The target is a transposase IS200-like domain-containing protein from Bdellovibrionales. Its binding site consists of a helix rich in aromatic side chains, the loops on either side, and neighbouring strands. The binder is a helical minibinder of 78 residues.

Target sequence: MKQTSLLPQPNLECGGSLKNTRKQQRTLSSKRPTHLVLKANRSTLFKNRDFIQRTMDRQARKFHHRILTSSIQKNHIHILIRFFDRASYIKFIRALTGLLARKLGRGLWKFRPFTKVLTWGRETWNVNNYIFKNEMEVFGIWSYQPRRRGASNPSQKR

Starting binder sequence: DEDRRRLNEAAERWWRAFQAIMDGSDEEVEELEEELERIVREASRINPHFERVSRRRRGVVIDGVGSLRSYRELYRAQ

Folding the sequences together gives this model.
């Protein structure tokens, strides 16, 4: 490991399509919510949303995490969640991604899980709003328009 | 078509009203919450998922901080 403990702290994002984050220990918090994103290579998630939702809920309960809200899109999942601790996070993410890949086909996941630890207040509010818009869009309620004021998700690049 | 347009308008109205809660006066919040409930009732007749999505969003506020008032205070302090 490089001597990087003196880098500006904290680096609250990890995984997903972010380059060079694979070599860092993932920043986690048991007190702040986390924006978790799982991105698939296929657009099969929404049509399997009932199975996916049940699996997410079951695994979160098993490992003592609290899902605050979520949205299952066609090829990715947004989850706003409080993790219990690092060991339980590791078990949760391995179980969840594995169970979903077993059901939906090998090679399901495009990237490692993306996580960003959020502040309560503004960051959580913004991510909650973003997840709301995504949920409305996938159910055909809202024609999402990127770049509208307050619509962007600063914690995730697409 | 017309239902998609009405839902899109409802979602935009809901979004704007909900954002105003965070920055509004305490008097405005009461009126805005009533407006939010009206929007949800109208839109849910067309698409029942509207009410579920709206409720999940409010749950984040309550589960995290205990109340909308406390969340507004935390939000505004940042």
């Amino acid at each position: 490991m490089k001597q990087t403990s003196l880098l500006p702290q904290p680096n609250l994002e990890c995984g997903g399509s972010l380059k060079n984050t694979r070599k860092q220990q993932r920043t986690l918090s048991s007190k702040r919510p986390t924006h978790l994103v799982l991105k698939a290579n296929r657009s099969t998630l929404f049509k399997n949303r009932d199975f996916i939702q049940r699996t997410m809920d079951r695994q979160a309960r098993k490992f003592h995490h609290r899902i605050l809200t979520s949205s299952i899109q066609k090829n990715h999942i947004h989850i706003l969640i409080r993790f219990f601790d690092r060991a339980s996070y590791i078990k949760f993410i391995r179980a969840l991604t594995g169970l979903l890949a077993r059901k939906l086909g090998r090679g399901l996941w495009k990237f490692r899980p993306f996580t960003k630890v959020l502040t309560w207040g503004r960051e959580t509010w913004n991510v909650n709003n973003y997840i709301f818009k995504n949920e409305m869009e996938v159910f055909g309620i809202w024609s999402y328009q990127p770049r509208r004021r307050g619509a962007s998700n600063p914690s995730q690049k697409r | 078509d017309e239902d998609r347009r009405r839902l899109n308008e409802a979602a935009e109205r809901w979004w704007r009203a909900f954002q105003a809660i965070m920055d509004g006066s305490d008097e405005e919040v009461e009126e805005l919450e009533e407006e939010l409930e009206r929007i949800v009732r109208e839109a849910s007749r067309i698409n029942p998922h509207f009410e579920r999505v709206s409720r999940r969003r409010r749950g984040v506020v309550i589960d995290g901080v205990g109340s909308l008032r406390s969340y507004r205070e935390l939000y505004r302090a940042q």

All structures and binding changes here come from computer prediction, not laboratory measurement. Each variant is built on and compared with the running best, initially the starting binder. Residues belong to the binder unless marked as the target's.

## Variant 1

With p.Leu7Tyr + p.Gln19Glu, computed binding goes down. In helix 1, Leu7 rests against target Ile141, whereas the bulkier tyrosine only grazes target Trp142. Glu19 loses glutamine's packing on target Trp125 and its hydrogen bond to target Asn129. Either loss could account for the drop.

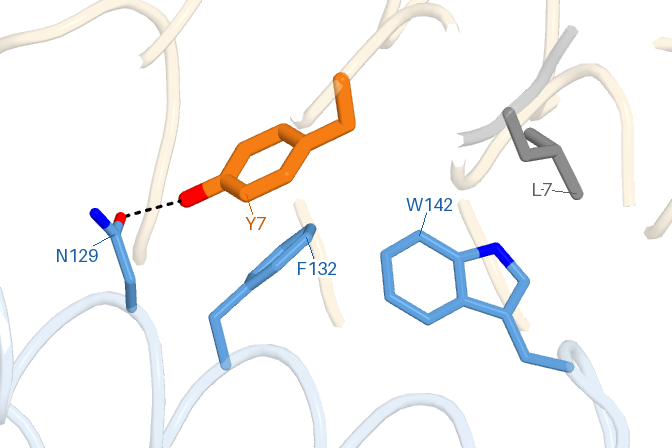
The p.Leu7Tyr site, with the old binder overlaid on the new pose, shows the old side chain in gray, the new in orange, and target Asn129, Phe132 and Trp142 in blue. Throughout, dashed lines are the polar contacts of just the one model drawn; the discussion ignores those that don't recur across predictions.

## Variant 2

The pair p.Leu7Ile + p.Ala11Leu is expected to hurt greatly. Leu7 and Ala11 lie against target Ile141 and Trp142, respectively. Leucine may be too large for alanine's space, but the variant cannot be placed reliably, so crowding remains a guess.

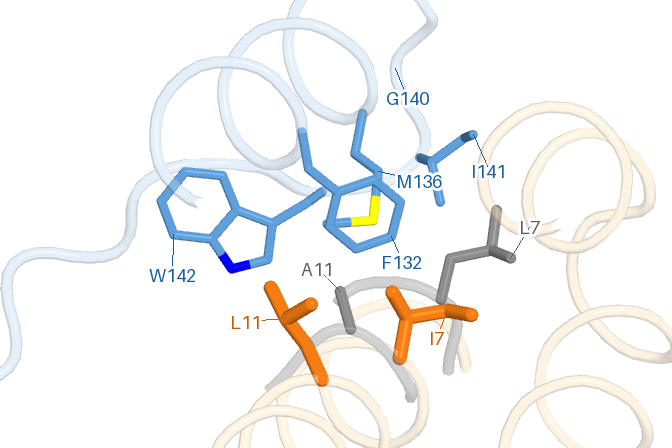
Mutations p.Leu7Ile + p.Ala11Leu appear with target Met136, Ile141 and Trp142.

## Variant 3

Computed binding goes down with p.Asn8Leu + p.Gln19Leu. Asn8 hydrogen-bonds to the target loop from Ile141 to Ser143, and Gln19 to target Asn129. Both leucines make only glancing contact. Their side chains cannot form hydrogen bonds, which probably matters at these helix 1 positions.

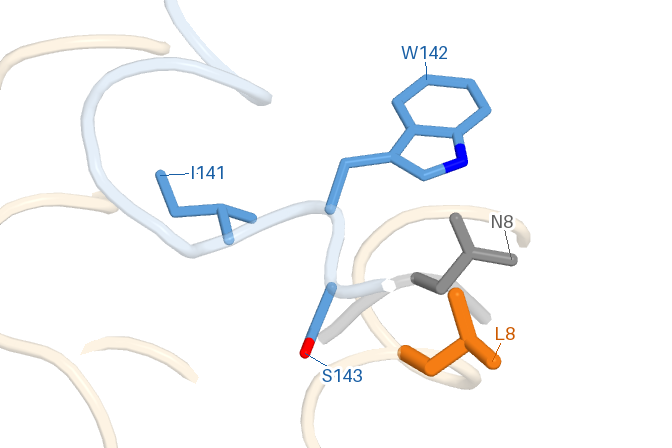
Mutation p.Asn8Leu is shown beside target Ile141, Trp142 and Ser143.

## Variant 4

With p.Trp14Tyr + p.Trp15Phe, computed binding goes up, giving a new running best. Tyr14 keeps the contact with target Phe132. Phe15 still meets target Phe132, Lys133 and Trp142, and trades target Asn129 for Met136. Smaller rings on helix 1 may fit this largely hydrophobic patch better, though neither mutation is tested alone.

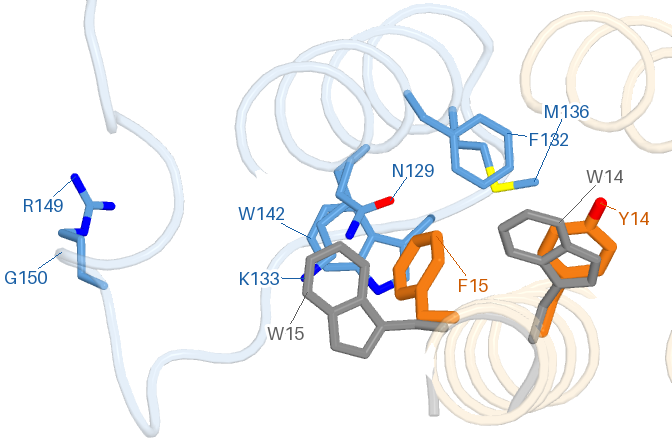
Mutations p.Trp14Tyr + p.Trp15Phe appear with target Asn129, Phe132, Lys133, Met136 and Trp142.

## Variant 5

Combining p.Leu7Val + p.Tyr75Glu is expected to hurt. The shorter Val7 hardly reaches target Ile141. In helix 4, Glu75 forms a salt bridge with target Arg122 but loses tyrosine's contact with target Trp125. The new charge pair apparently cannot make up for the lost packing.

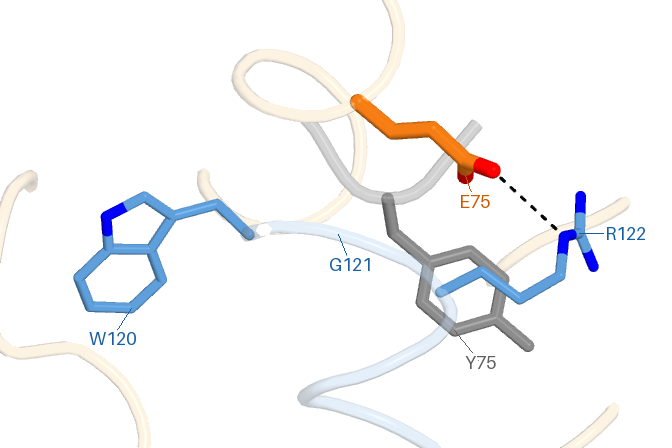
The p.Tyr75Glu site is shown with target Trp120, Gly121 and Arg122, the old binder overlaid on the new pose.

## Variant 6

After p.Phe15His + p.Val60Ile, computed binding is essentially unchanged, and the running best stays. His15 keeps target Lys133 and Trp142 as neighbours but exchanges target Phe132 and Met136 for Asn129. In helix 3, Ile60 retains contact with target Asn128 while losing target Leu68, Thr69 and Leu80. The contacts do not explain why these losses cost so little.

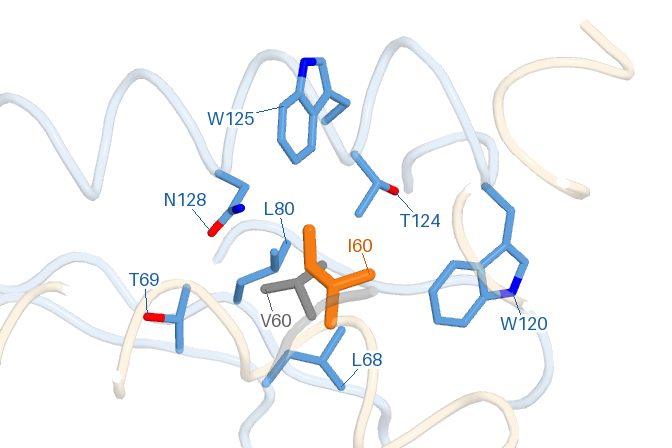
Mutation p.Val60Ile is drawn with target Leu68, Thr69, Leu80 and Asn128.

## Variant 7

Computed binding goes down sharply with p.Tyr14Val + p.Tyr75Ile. Tyr14 normally leans on target Phe132, while Tyr75 touches target Trp125 and hydrogen-bonds to target Arg122. No dependable arrangement emerges for the variant. Smaller, branched side chains plausibly fail to replace the broad ring surfaces.

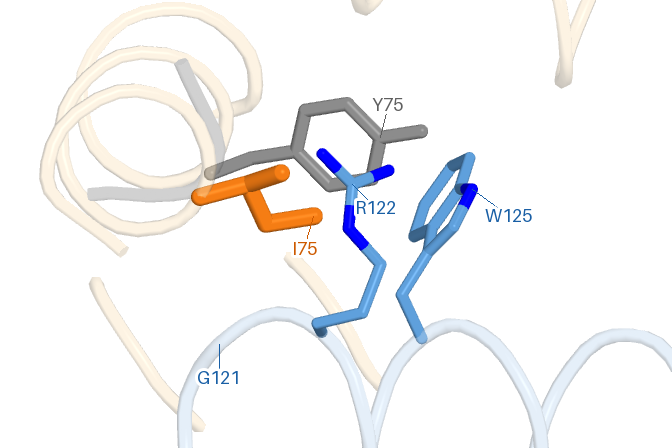
Mutation p.Tyr75Ile appears with target Gly121, Arg122 and Trp125.

## Variant 8

Together, p.Asn8Ser + p.Arg56Glu are expected to hurt. Ser8 still hydrogen-bonds to the target loop but no longer packs against target Trp142. In helix 3, Arg56 has a salt bridge to target Glu135 and hydrogen bonds to target Ser70, whereas Glu56 merely brushes target Thr69. The charge reversal is a likely contributor.

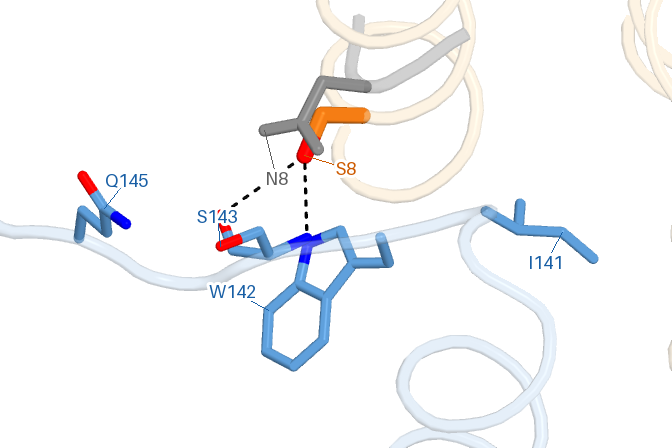
Mutation p.Asn8Ser is shown with target Ile141, Trp142 and Ser143.

## Variant 9

With p.Gly64Met + p.Tyr71Val, computed binding goes down steeply. Gly64, in helix 3, just reaches target Trp120. Tyr71, in helix 4, nestles against target Trp120, Gly121 and Trp125 and hydrogen-bonds to the backbone there. The variant's placement is uncertain, so added bulk at 64 and the missing tyrosine both remain possible causes.

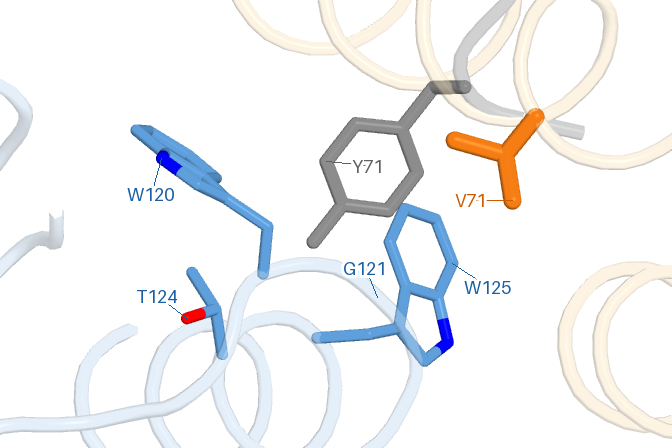
The p.Tyr71Val site is shown with target Trp120, Gly121 and Trp125, the variant overlaid on the earlier pose.

## Variant 10

The pair p.Met22Ile + p.Arg57Ala is expected to help, and both mutations join the running best. Ile22, in helix 1, keeps methionine's contact with target Trp125. Ala57, in helix 3, loses a hydrogen bond to target Asn129 but retains its backbone bond to target Asn128 and its packing on target Phe132. Phe18 now touches target Asn129, so removing the long arginine may let neighbours settle closer.

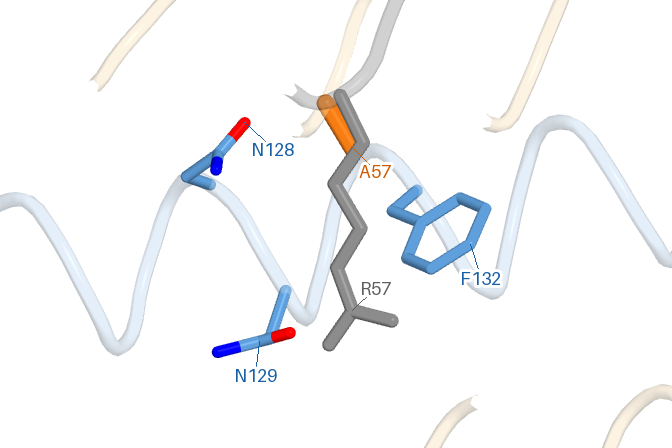
Mutation p.Arg57Ala appears with target Asn128, Asn129 and Phe132.

## Variant 11

Computed binding goes down a long way with p.Ala57Val + p.Tyr71Phe. Val57 keeps alanine's contacts and adds target Trp125. Phe71 also touches that tryptophan, but loses its packing on target Trp120 and Gly121 and its hydrogen bonds to the target backbone. This suggests that the tyrosine hydroxyl anchors helix 4, although valine may contribute to the drop.

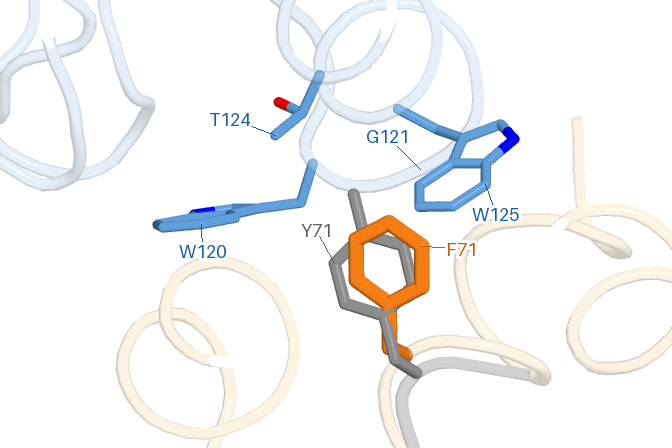
Mutation p.Tyr71Phe is drawn with target Trp120, Gly121, Thr124 and Trp125.

## Variant 12

With p.Gln19Asn + p.Ala57Lys, computed binding goes up, and both mutations are carried forward. The shorter Asn19 gives up packing on target Trp125 but hydrogen-bonds to both it and target Asn129. Lys57 preserves alanine's contacts and also bonds to target Asn129. Supplying this target amide with partners from two helices may explain the gain.

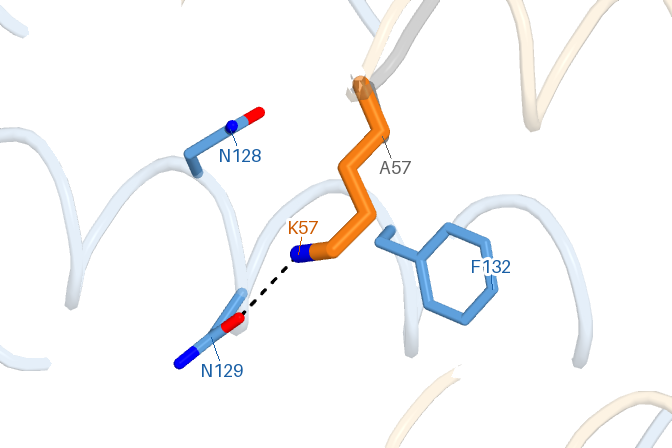
Mutation p.Ala57Lys is shown beside target Asn128, Asn129 and Phe132.

## Variant 13

Introducing p.Arg16Ser + p.Arg56Ile is expected to hurt severely. Ser16 removes a positive charge on helix 1 near target Arg148, which should ease repulsion. Ile56, however, touches only target Thr69, giving up the salt bridge to target Glu135 and hydrogen bonds to target Gln53 and Ser70. That loss probably outweighs any relief.

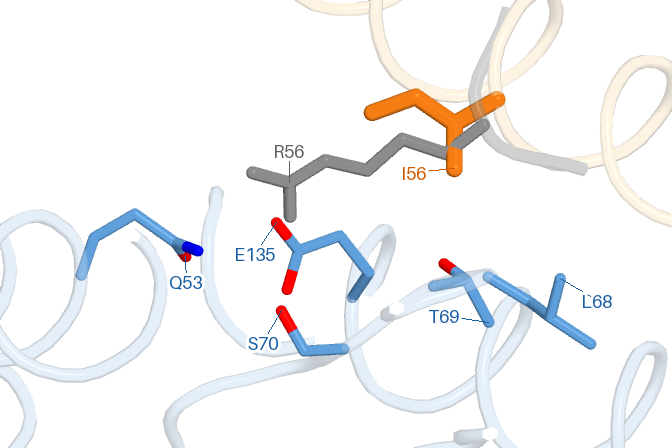
Mutation p.Arg56Ile appears with target Gln53, Thr69, Ser70 and Glu135.

## Variant 14

For p.Asn19Tyr + p.His49Val, computed binding goes down sharply. Tyr19 presses against target Trp125 and Asn129 without asparagine's hydrogen bonds. Val49, in helix 3, keeps contact with target Phe139 and adds target Ile141. Extra packing seems a poor substitute for the polar bonds, though losing histidine could also matter.

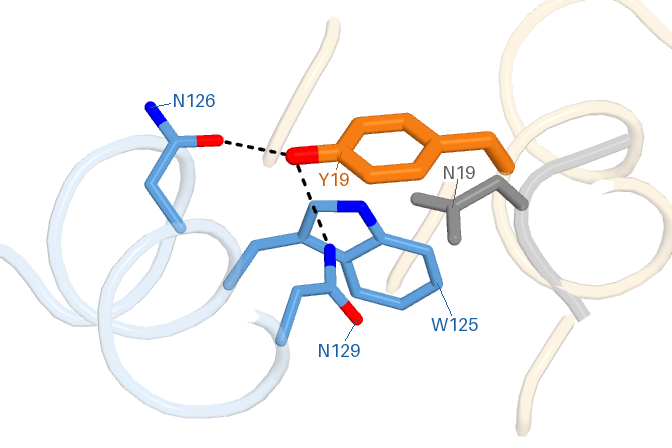
Mutation p.Asn19Tyr is drawn with target Trp125, Asn126 and Asn129.

## Variant 15

The combination p.Phe50Val + p.Arg56Glu is expected to hurt greatly. Phe50, in helix 3, spans target Met136 and Ile141, but valine reaches only the latter. Glu56 replaces the salt bridge to target Glu135 with a like-charge encounter. Every variant lacking Arg56 fares worse, which supports a role for its charge without isolating it.

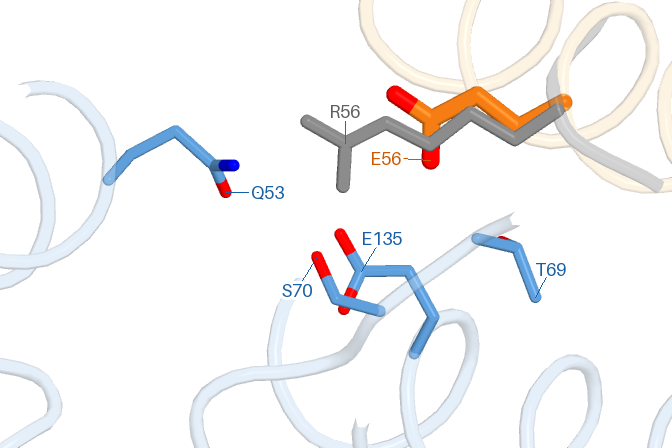
Mutation p.Arg56Glu is shown with target Gln53, Thr69, Ser70 and Glu135.

## Variant 16

Computed binding holds roughly steady with p.Phe15His + p.Gly24Ala, and neither mutation is kept. His15 retains contact with target Asn129 and Trp142 while losing target Phe132 and Lys133. Loop position 24 makes no lasting contact with either side chain. Position 15 again appears to tolerate a smaller, more polar ring.

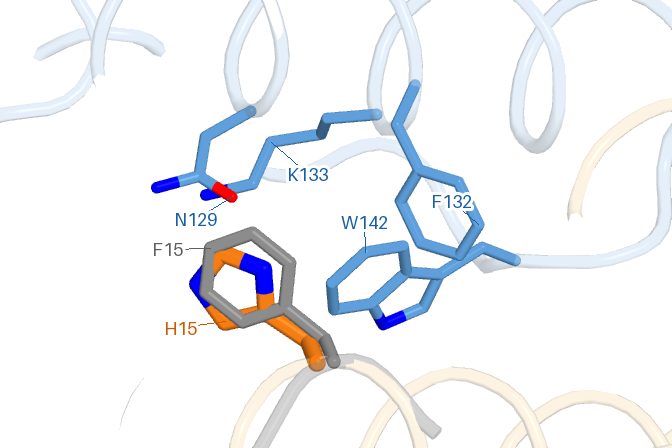
Mutation p.Phe15His appears with target Asn129, Phe132, Lys133 and Trp142.

## Variant 17

With p.Ile22Val + p.Lys57Pro, computed binding goes down steeply. Val22 still touches target Trp125, but Pro57 loses contact with target Asn128, Asn129 and Phe132, and the binder shifts. Proline lacks the backbone hydrogen that helical bonding requires, so it probably distorts helix 3.

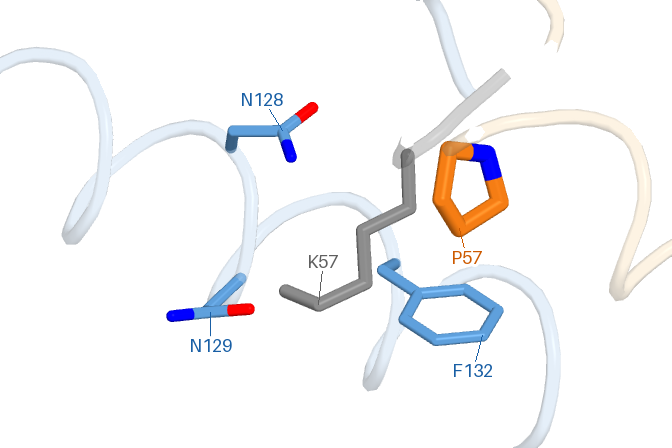
Mutation p.Lys57Pro is drawn with target Asn128, Asn129 and Phe132.

## Variant 18

The pair p.Lys57Arg + p.Tyr75Lys is expected to hurt severely. Arg57 holds none of lysine's contacts. Lys75 trades packing on target Arg122 and Trp125 for target Gly121, and brings a positive charge near that arginine. Since Arg57 engages the target in earlier designs, repulsion and lost packing at 75 are the likelier causes.

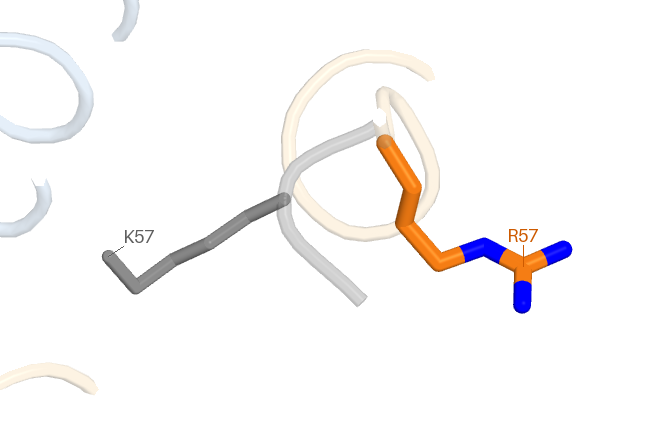
The p.Lys57Arg site is shown with the old binder overlaid on the new pose and no target residue near enough to draw.

## What the predictions favor

The overall best is variant 12, carrying p.Trp14Tyr + p.Trp15Phe + p.Gln19Asn + p.Met22Ile + p.Arg57Lys relative to the start. Its computed binding is far above the starting binder's, and its interface is predicted with confidence.

Final binder sequence: DEDRRRLNEAAERYFRAFNAIIDGSDEEVEELEEELERIVREASRINPHFERVSRRKRGVVIDGVGSLRSYRELYRAQ

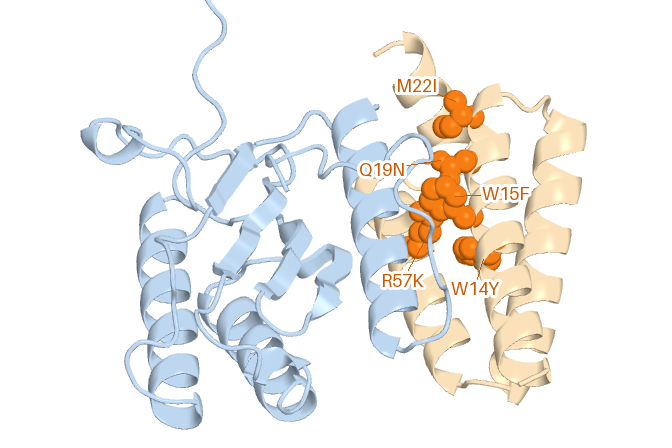
The whole final complex shows the target in pale blue, the binder in pale orange, and side chains that differ from the start as orange spheres.

Because the mutations come in pairs, preferences at single positions are inferences. The predictions favor a hydrophobic face along the target helix and its following loop: Leu7 and Phe50 against target Ile141, a small Ala11 against target Trp142, and moderately sized rings at 14 and 15 around target Phe132. Phe18, Ile22, Tyr71 and Tyr75 gather around target Trp125.

They also favor specific polar partners around that face. Asn8 bonds to the backbone of target Ser143, Asn19 and Lys57 to target Asn129, and Tyr71 to the backbone near target Gly121, while Arg56 pairs with target Glu135.

The changes to avoid, as modelled, are replacing these polar partners with nonpolar side chains, removing the rings at 50, 71 or 75, adding bulk at 11, putting proline at 57, and placing a negative charge at 56 or a positive one at 75.